# Side-chain replacements in a minibinder against a DUF2199 protein

The target is a DUF2199 domain-containing protein from Corynebacterium, possibly a single domain of it. Its site is largely helical, with flanking loops, and mixes hydrophobic side chains with acidic ones.

Target sequence: MKPVHYFCPDCDHPHVGIPAIARIYPDIIAEKIHRALPWRLQVGDDVCRVLYPQPRRSFIRANLDIPVIGETEPLQYGLWVELSEQDFTRYQRYERENIPLVLEGRLANEAPEFPGTFDIPVRLVTRPFPLRPLIHPVEDDNDLWRAYDDGLEDWEAQMRLELSVSVIGAKAA

Starting 65-residue minibinder: MRRIVFPLEDGRPDPVRHALDRLFRGRELTREPDGSYTVRSRNGVVSARVLAENDDAVLLEVRFP

Here is the predicted structure of the unmutated complex.
Amino acid sequence: MKPVHYFCPDCDHPHVGIPAIARIYPDIIAEKIHRALPWRLQVGDDVCRVLYPQPRRSFIRANLDIPVIGETEPLQYGLWVELSEQDFTRYQRYERENIPLVLEGRLANEAPEFPGTFDIPVRLVTRPFPLRPLIHPVEDDNDLWRAYDDGLEDWEAQMRLELSVSVIGAKAA
Amino acid sequence: MRRIVFPLEDGRPDPVRHALDRLFRGRELTREPDGSYTVRSRNGVVSARVLAENDDAVLLEVRFP
């Protein structure tokens, strides 16, 4: 893929590179974080939690790497995964002790331009801390997992990236 | 689905085709019976539909497979 021009939300500069297509929050938290609602939320770069209302819900940031045909680097998605509270406790131990884990979870975002992917089951494989866990498919039949298994043509991956960061040479509306 | 606006250059003939050629980088287009335009990809087609056209711009809606 070719580098694109984009703006990073954490800095005040234009960039040139190949960014991840990233979601800042789990979808449920994105809906709530700027509203005056009686929810207690913990919000961080790698962990989000709903503490109130019950039951508690816990989310971790992970990477979904879609292979790009003829390229060494994938099209990267930065997405959130919901864990059971039991598995979230296991994840917290991994963060402290750097012990490898395989976790089960559910996608907490709709993957951009893959409709119907919110709340699908996923498998997570940890990497040595502080690398984010990798999202792997489970046995399911959907367009996202077909793209994961088969890869994307470079021109399609490029278009997905460019439309997500609004860098195509047409004016933004 | 993503929406994208292509500003028009004065005097250019067939502004929809020009916008599609810019979006798809000159790849071979198929015009479908519903009026959408498709380009083959590995896992299906990428399609574009013209939502609006005026003297200044073409608005396209893009759907991936």

All structures here are computed, and every outcome comes from comparing predictions, not from measurement. Each variant makes replacements in the best binder so far, called the baseline.

## S41T

Can serine in the third strand take an extra methyl group? Predicted binding is weaker. S41 rests against target W155 and hydrogen-bonds to target E156, while the variant cannot be placed reliably. A branched side chain may crowd this spot.

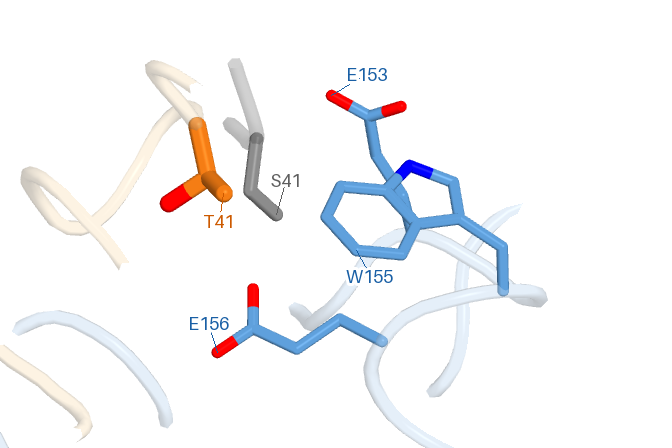
S41T near target E153, W155 and E156, with the old side chain gray, the new orange and target residues blue. In every panel, a dashed line is a polar contact in that particular model; some don't hold up in repeat predictions, and the text doesn't count them.

## N43H

What if a loop asparagine becomes histidine? The replacement weakens predicted binding. N43 hydrogen-bonds to the backbone of target G151, a geometry the ring may not reproduce, though its position is uncertain.

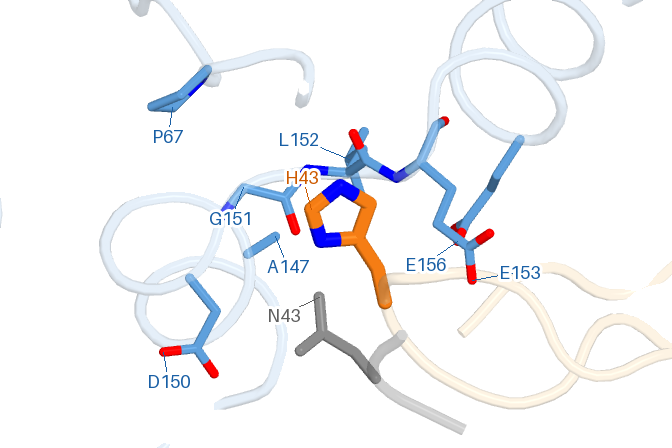
N43H, laid onto the baseline pose, near target D150, G151 and L152.

## V5R and R27Q

How does the binder fare with arginine added to the first strand and removed from a loop? It is predicted to bind more weakly. V5 pairs backbone to backbone with target K171, and binder R27 leans on target W155. No dependable arrangement emerges, and neither replacement can be singled out.

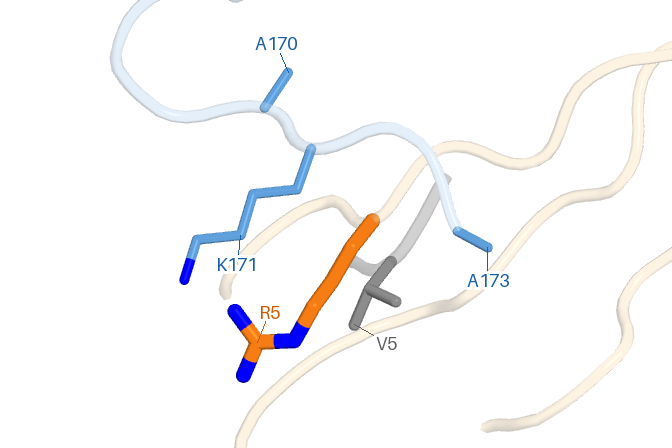
V5R beside target A170, K171 and A173.

## R2I and F64V

Would branched hydrophobic residues suit both ends of the chain? Predicted binding drops. Binder R2 forms a salt bridge with target E113, and binder F64 spans target E113, E156, M159, R160 and L163. Losing either charge or ring could explain why the variant finds no clear placement.

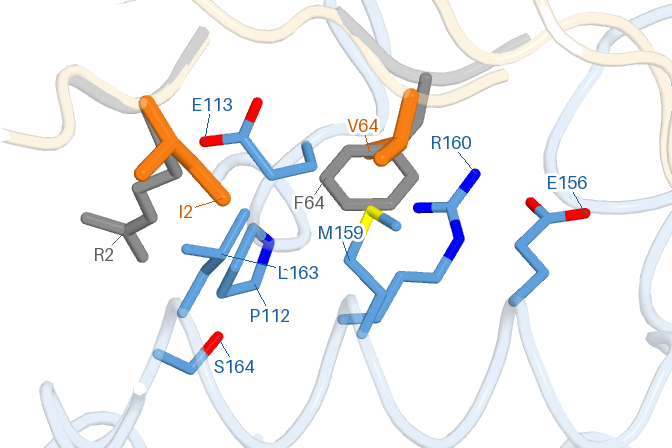
R2I and F64V, laid onto the baseline pose, near target E113, M159 and L163.

## F6H and V46G

What follows when the first and fourth strands each give up a hydrophobic side chain? Weaker predicted binding results, with an uncertain pose. F6 had covered target A170, and V46 target W155 and E156. Lost nonpolar surface, or a strand loosened by glycine, may be responsible.

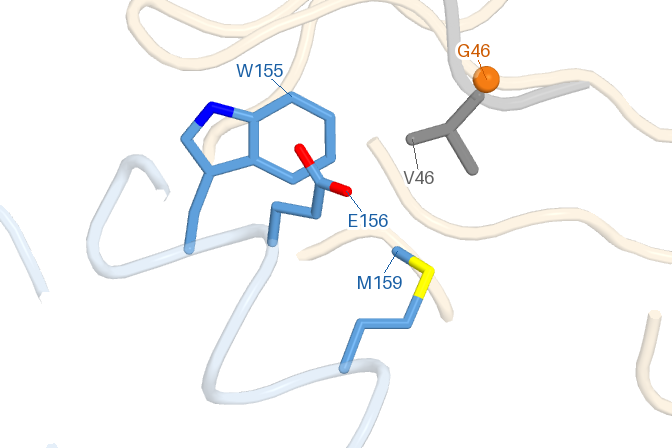
V46G, laid onto the baseline pose, near target W155, E156 and M159.

## R2F and R40V

Can two strand arginines turn hydrophobic? Modelled binding weakens. Binder R40 only grazes target W155, whereas R2 pairs with target E113 as phenylalanine cannot. That suggests a cause, but the replacements come together and the new contacts are unresolved.

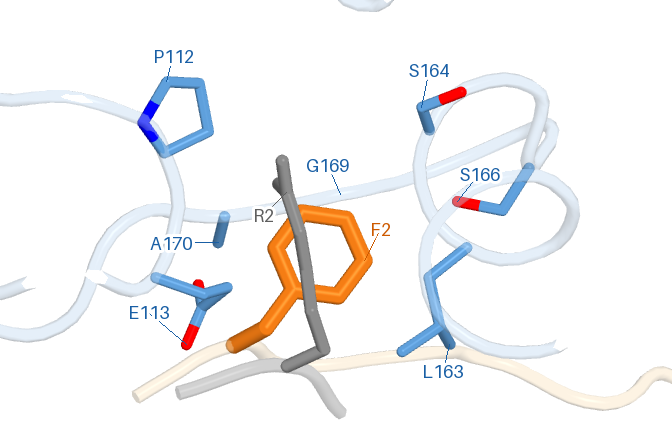
R2F near target E113, L163 and S164.

## V5R and R25H

What about arginine in the first strand with histidine just after the helix? Predicted binding is stronger, and this variant becomes the baseline.

R25 formed a salt bridge with target E162 but sat near the positive target K2. H25 hydrogen-bonds to E162 and lies against target Q158, plausibly easing the repulsion. R5 only brushes target K171, losing valine's backbone bond. Elsewhere, binder R2 gains a hydrogen bond to the backbone of target L163, binder V46 reaches target M159, and binder P65 releases target E156 and R160. Neither replacement can claim the gain alone.

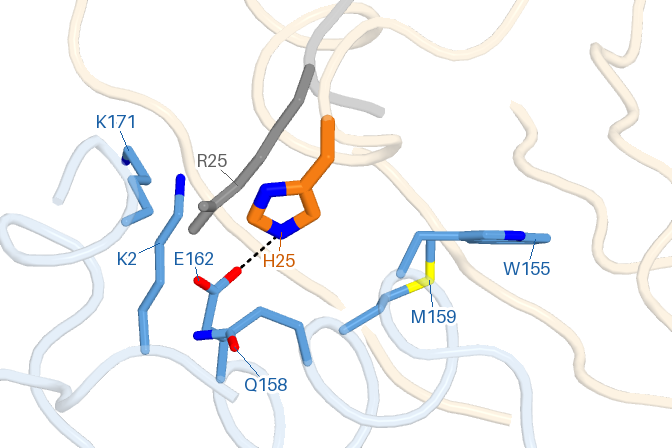
R25H with target K2, Q158 and E162.

## N43H on the new baseline

Does the loop histidine behave differently in this setting? Predicted binding is much weaker, and the pose is unsettled. N43 now only skims the target around D150 and G151, so contacts explain little. Asparagine may instead support the loop's shape.

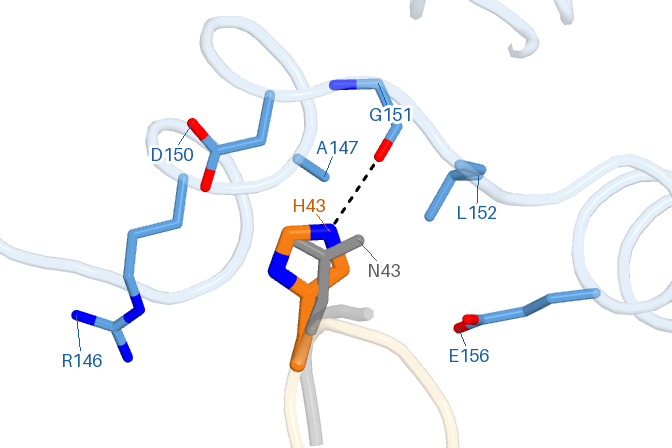
N43H near target R146, D150 and G151.

## H25R and F64L

Suppose arginine returns after the helix while leucine enters the terminal loop: what happens? Predicted binding falls sharply, with no trustworthy placement. Exchanging H25, which meets target Q158 and E162, may restore repulsion from target K2. Leucine also offers less surface than F64 to target M159 and L163. Either could contribute.

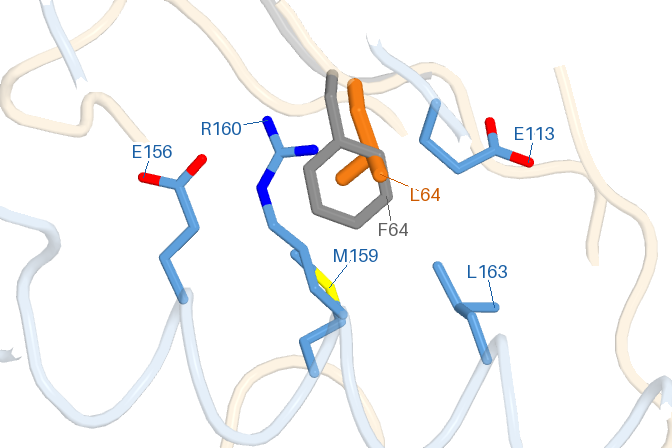
F64L among target E113, M159, R160 and L163.

## V39I and N43Q

Is there room for one more carbon in both the third strand and the following loop? The variant is predicted to bind far more weakly. V39 sits against target W155, and N43 lightly touches the region around target G151. Crowding or a changed turn is possible, but the new geometry is unclear.

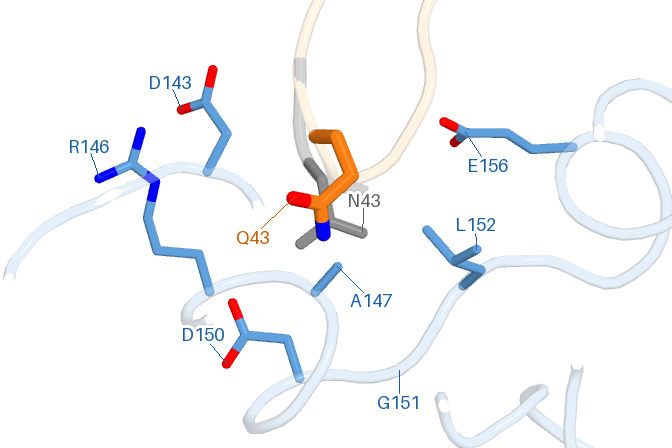
N43Q near target R146, D150 and G151.

## M1I

Does the first residue's side chain matter? Isoleucine makes predicted binding much weaker and leaves the pose in doubt. M1 hydrogen-bonds to target E113 through backbone atoms that isoleucine also has, so this contact does not explain the loss.

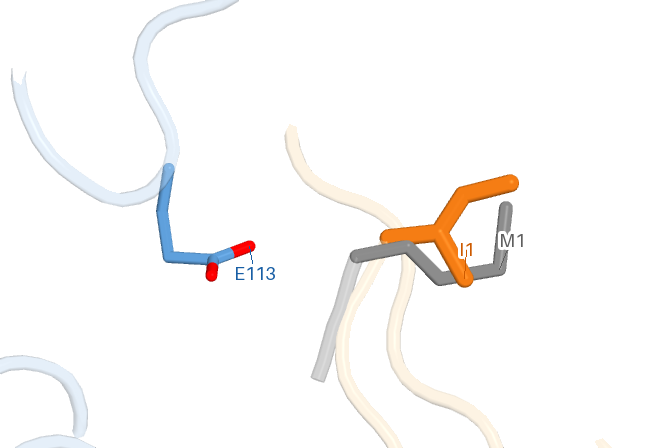
M1I beside target E113.

## R42F and F64A

What if one loop gains an aromatic ring and another loses one? Much weaker predicted binding follows, without a reliable pose. R42 lies along target I69 and E153, bonding to the latter through its own backbone. Phenylalanine may suit that acidic neighborhood poorly, while alanine is probably too small to cover the target helix as F64 does.

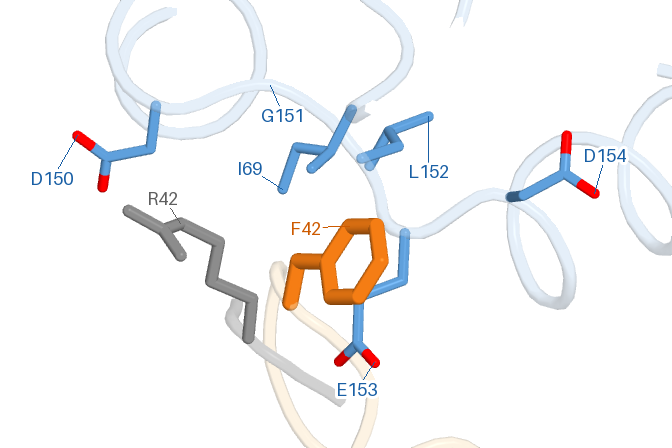
R42F, laid onto the baseline pose, near target I69, D150 and E153.

## R5G

Can the first strand do without this arginine's side chain? Predicted binding weakens greatly. R5 makes only glancing contact with target K171, yet the glycine variant has no settled placement. Added flexibility is one possible reason.

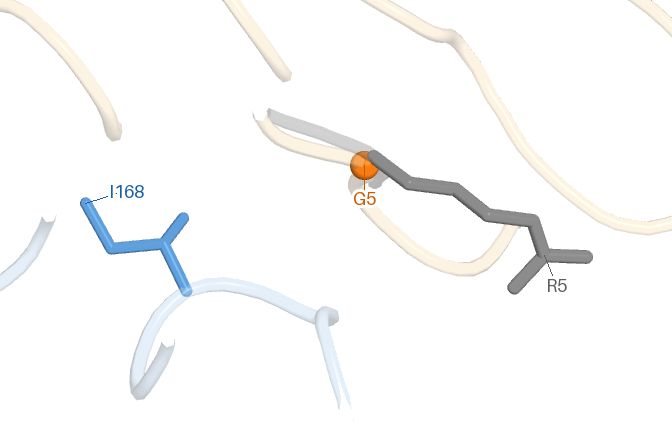
R5G with target I168.

## R5N

Would a short polar side chain serve there? It too gives far weaker predicted binding and an unresolved pose, so flexibility alone is an incomplete explanation. Glycine and asparagine both lack arginine's charge and favor strands less, and either property could matter more than the faint contact with target K171.

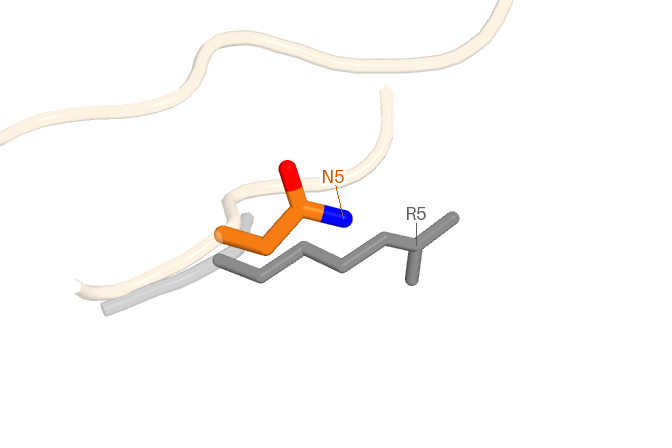
R5N, with no target residue close enough to draw.

## L23V and N43K

How do valine in the helix and lysine in a loop fare together? Modelled binding is far weaker, with no clear arrangement. Binder L23 meets target M159, and valine is shorter and less suited to helices. Lysine might disturb the turn at N43, which only skirts the target. Their effects cannot be separated.

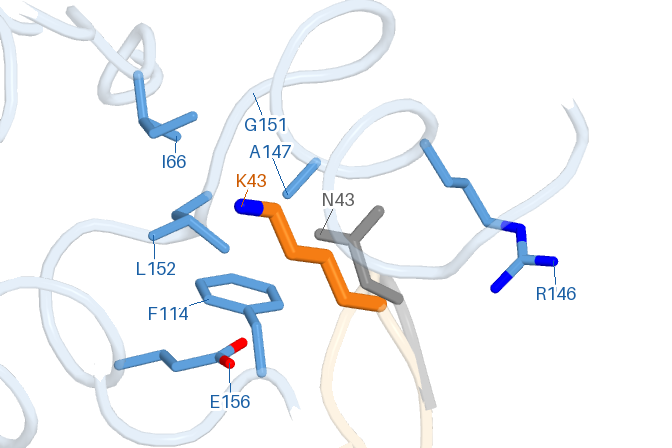
N43K, laid onto the baseline pose, near target R146, A147 and G151.

## F6I

What does trading a ring for a branched chain do in the first strand? Predicted binding becomes much stronger, and F6I joins the baseline. F6 by now has no persistent target contact, and neither does I6, but binder V62 gains contact with target M159. Isoleucine favors strands and may settle the binder's sheet, an indirect effect that the contacts cannot establish.

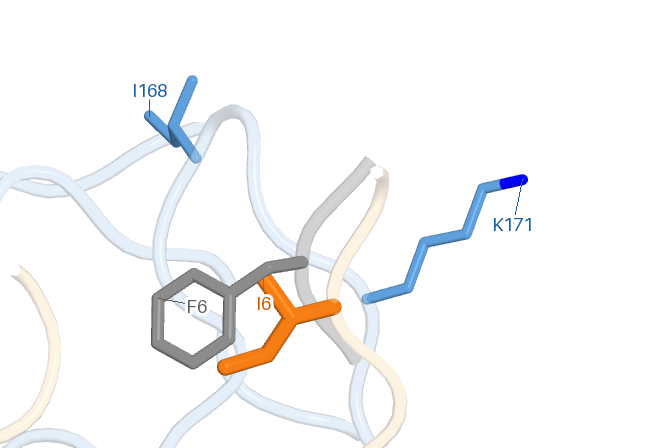
F6I with target I168 and K171.

## R5K and L59P

What comes of lysine in the first strand and proline in the fifth? The pair greatly weakens predicted binding. R5 and L59 only brushed the target's tail. K5 makes a backbone bond with target K171 and touches target A173, but P59 has no lasting contact, and binder V46 loses target E156. Proline lacks a backbone NH and may disrupt the sheet, though its effect is not isolated.

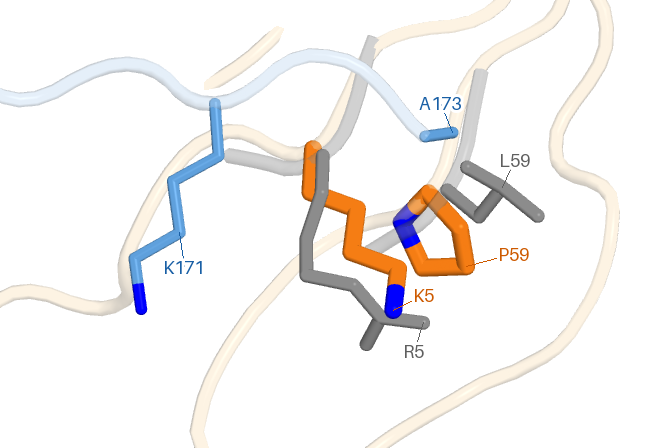
R5K and L59P near target K171 and A173.

## H25Y

Would a larger ring suit the loop after the helix? Predicted binding is weaker. Tyrosine keeps histidine's contact with target Q158 and hydrogen bond to target E162, and adds target W155 and M159. The contacts do not explain the decline: touching more of the target need not mean fitting it better.

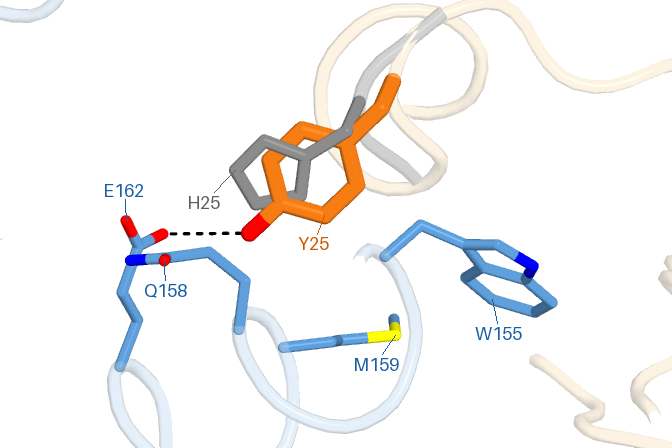
H25Y against target W155, Q158, M159 and E162.

## R2P and S41A

How does the binder respond to proline in the first strand and alanine in the third? Its predicted binding is much weaker. P2 touches target E113 and L163 but lacks arginine's hydrogen bond to the L163 backbone. A41 stays against target W155 without serine's bond to target E156. Binder M1 also loses its bond to E113, and binder V46 its contact with E156. The lost polar anchors plausibly matter, although the blame cannot be divided.

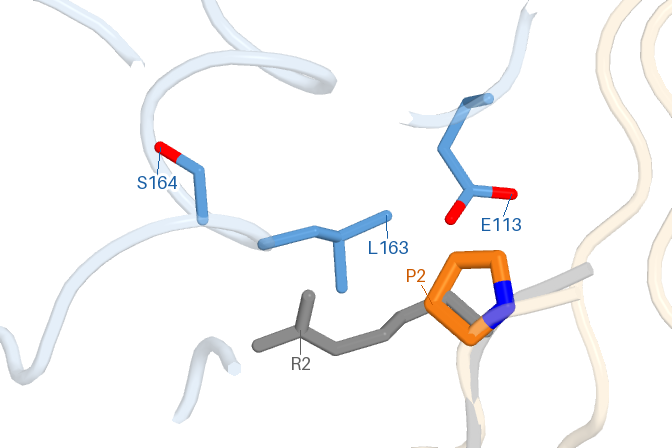
R2P near target E113, L163 and S164.

## The design with V5R, F6I and R25H

The best design carries these three replacements. Its predicted binding is far stronger than the starting binder's, and its interface is modelled with confidence.

Final sequence: MRRIRIPLEDGRPDPVRHALDRLFHGRELTREPDGSYTVRSRNGVVSARVLAENDDAVLLEVRFP

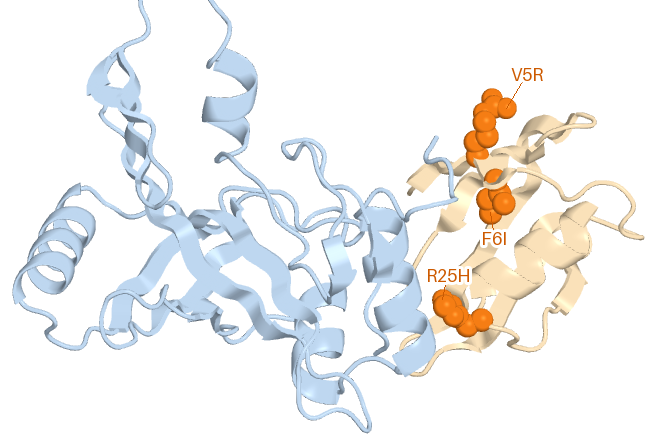
The final complex, with the target pale blue, the binder pale orange and the side chains from V5R, F6I and R25H as orange spheres.

## What this target wants

The predictions favor hydrophobic cover over target W155, M159 and L163, supplied by binder I4, L23, F24, V39, V46, V62 and the broad ring of F64, with R27 alongside. Around it they favor polar anchors on the binder: small S41 for target E156, H25 for target E162, the M1 backbone for target E113, and R2, R42 and N43 for the target backbone at L163, D150 and G151 respectively. Many of these positions change only in pairs or not at all, so their preferences remain inferences.

Residues with little direct contact count too: the predictions prefer isoleucine to phenylalanine at binder position 6, and arginine to glycine or asparagine at 5. They argue against isoleucine at 1, tyrosine at 25, threonine at 41 and histidine at 43 and, less certainly, against shrinking F64 or putting proline in the strands.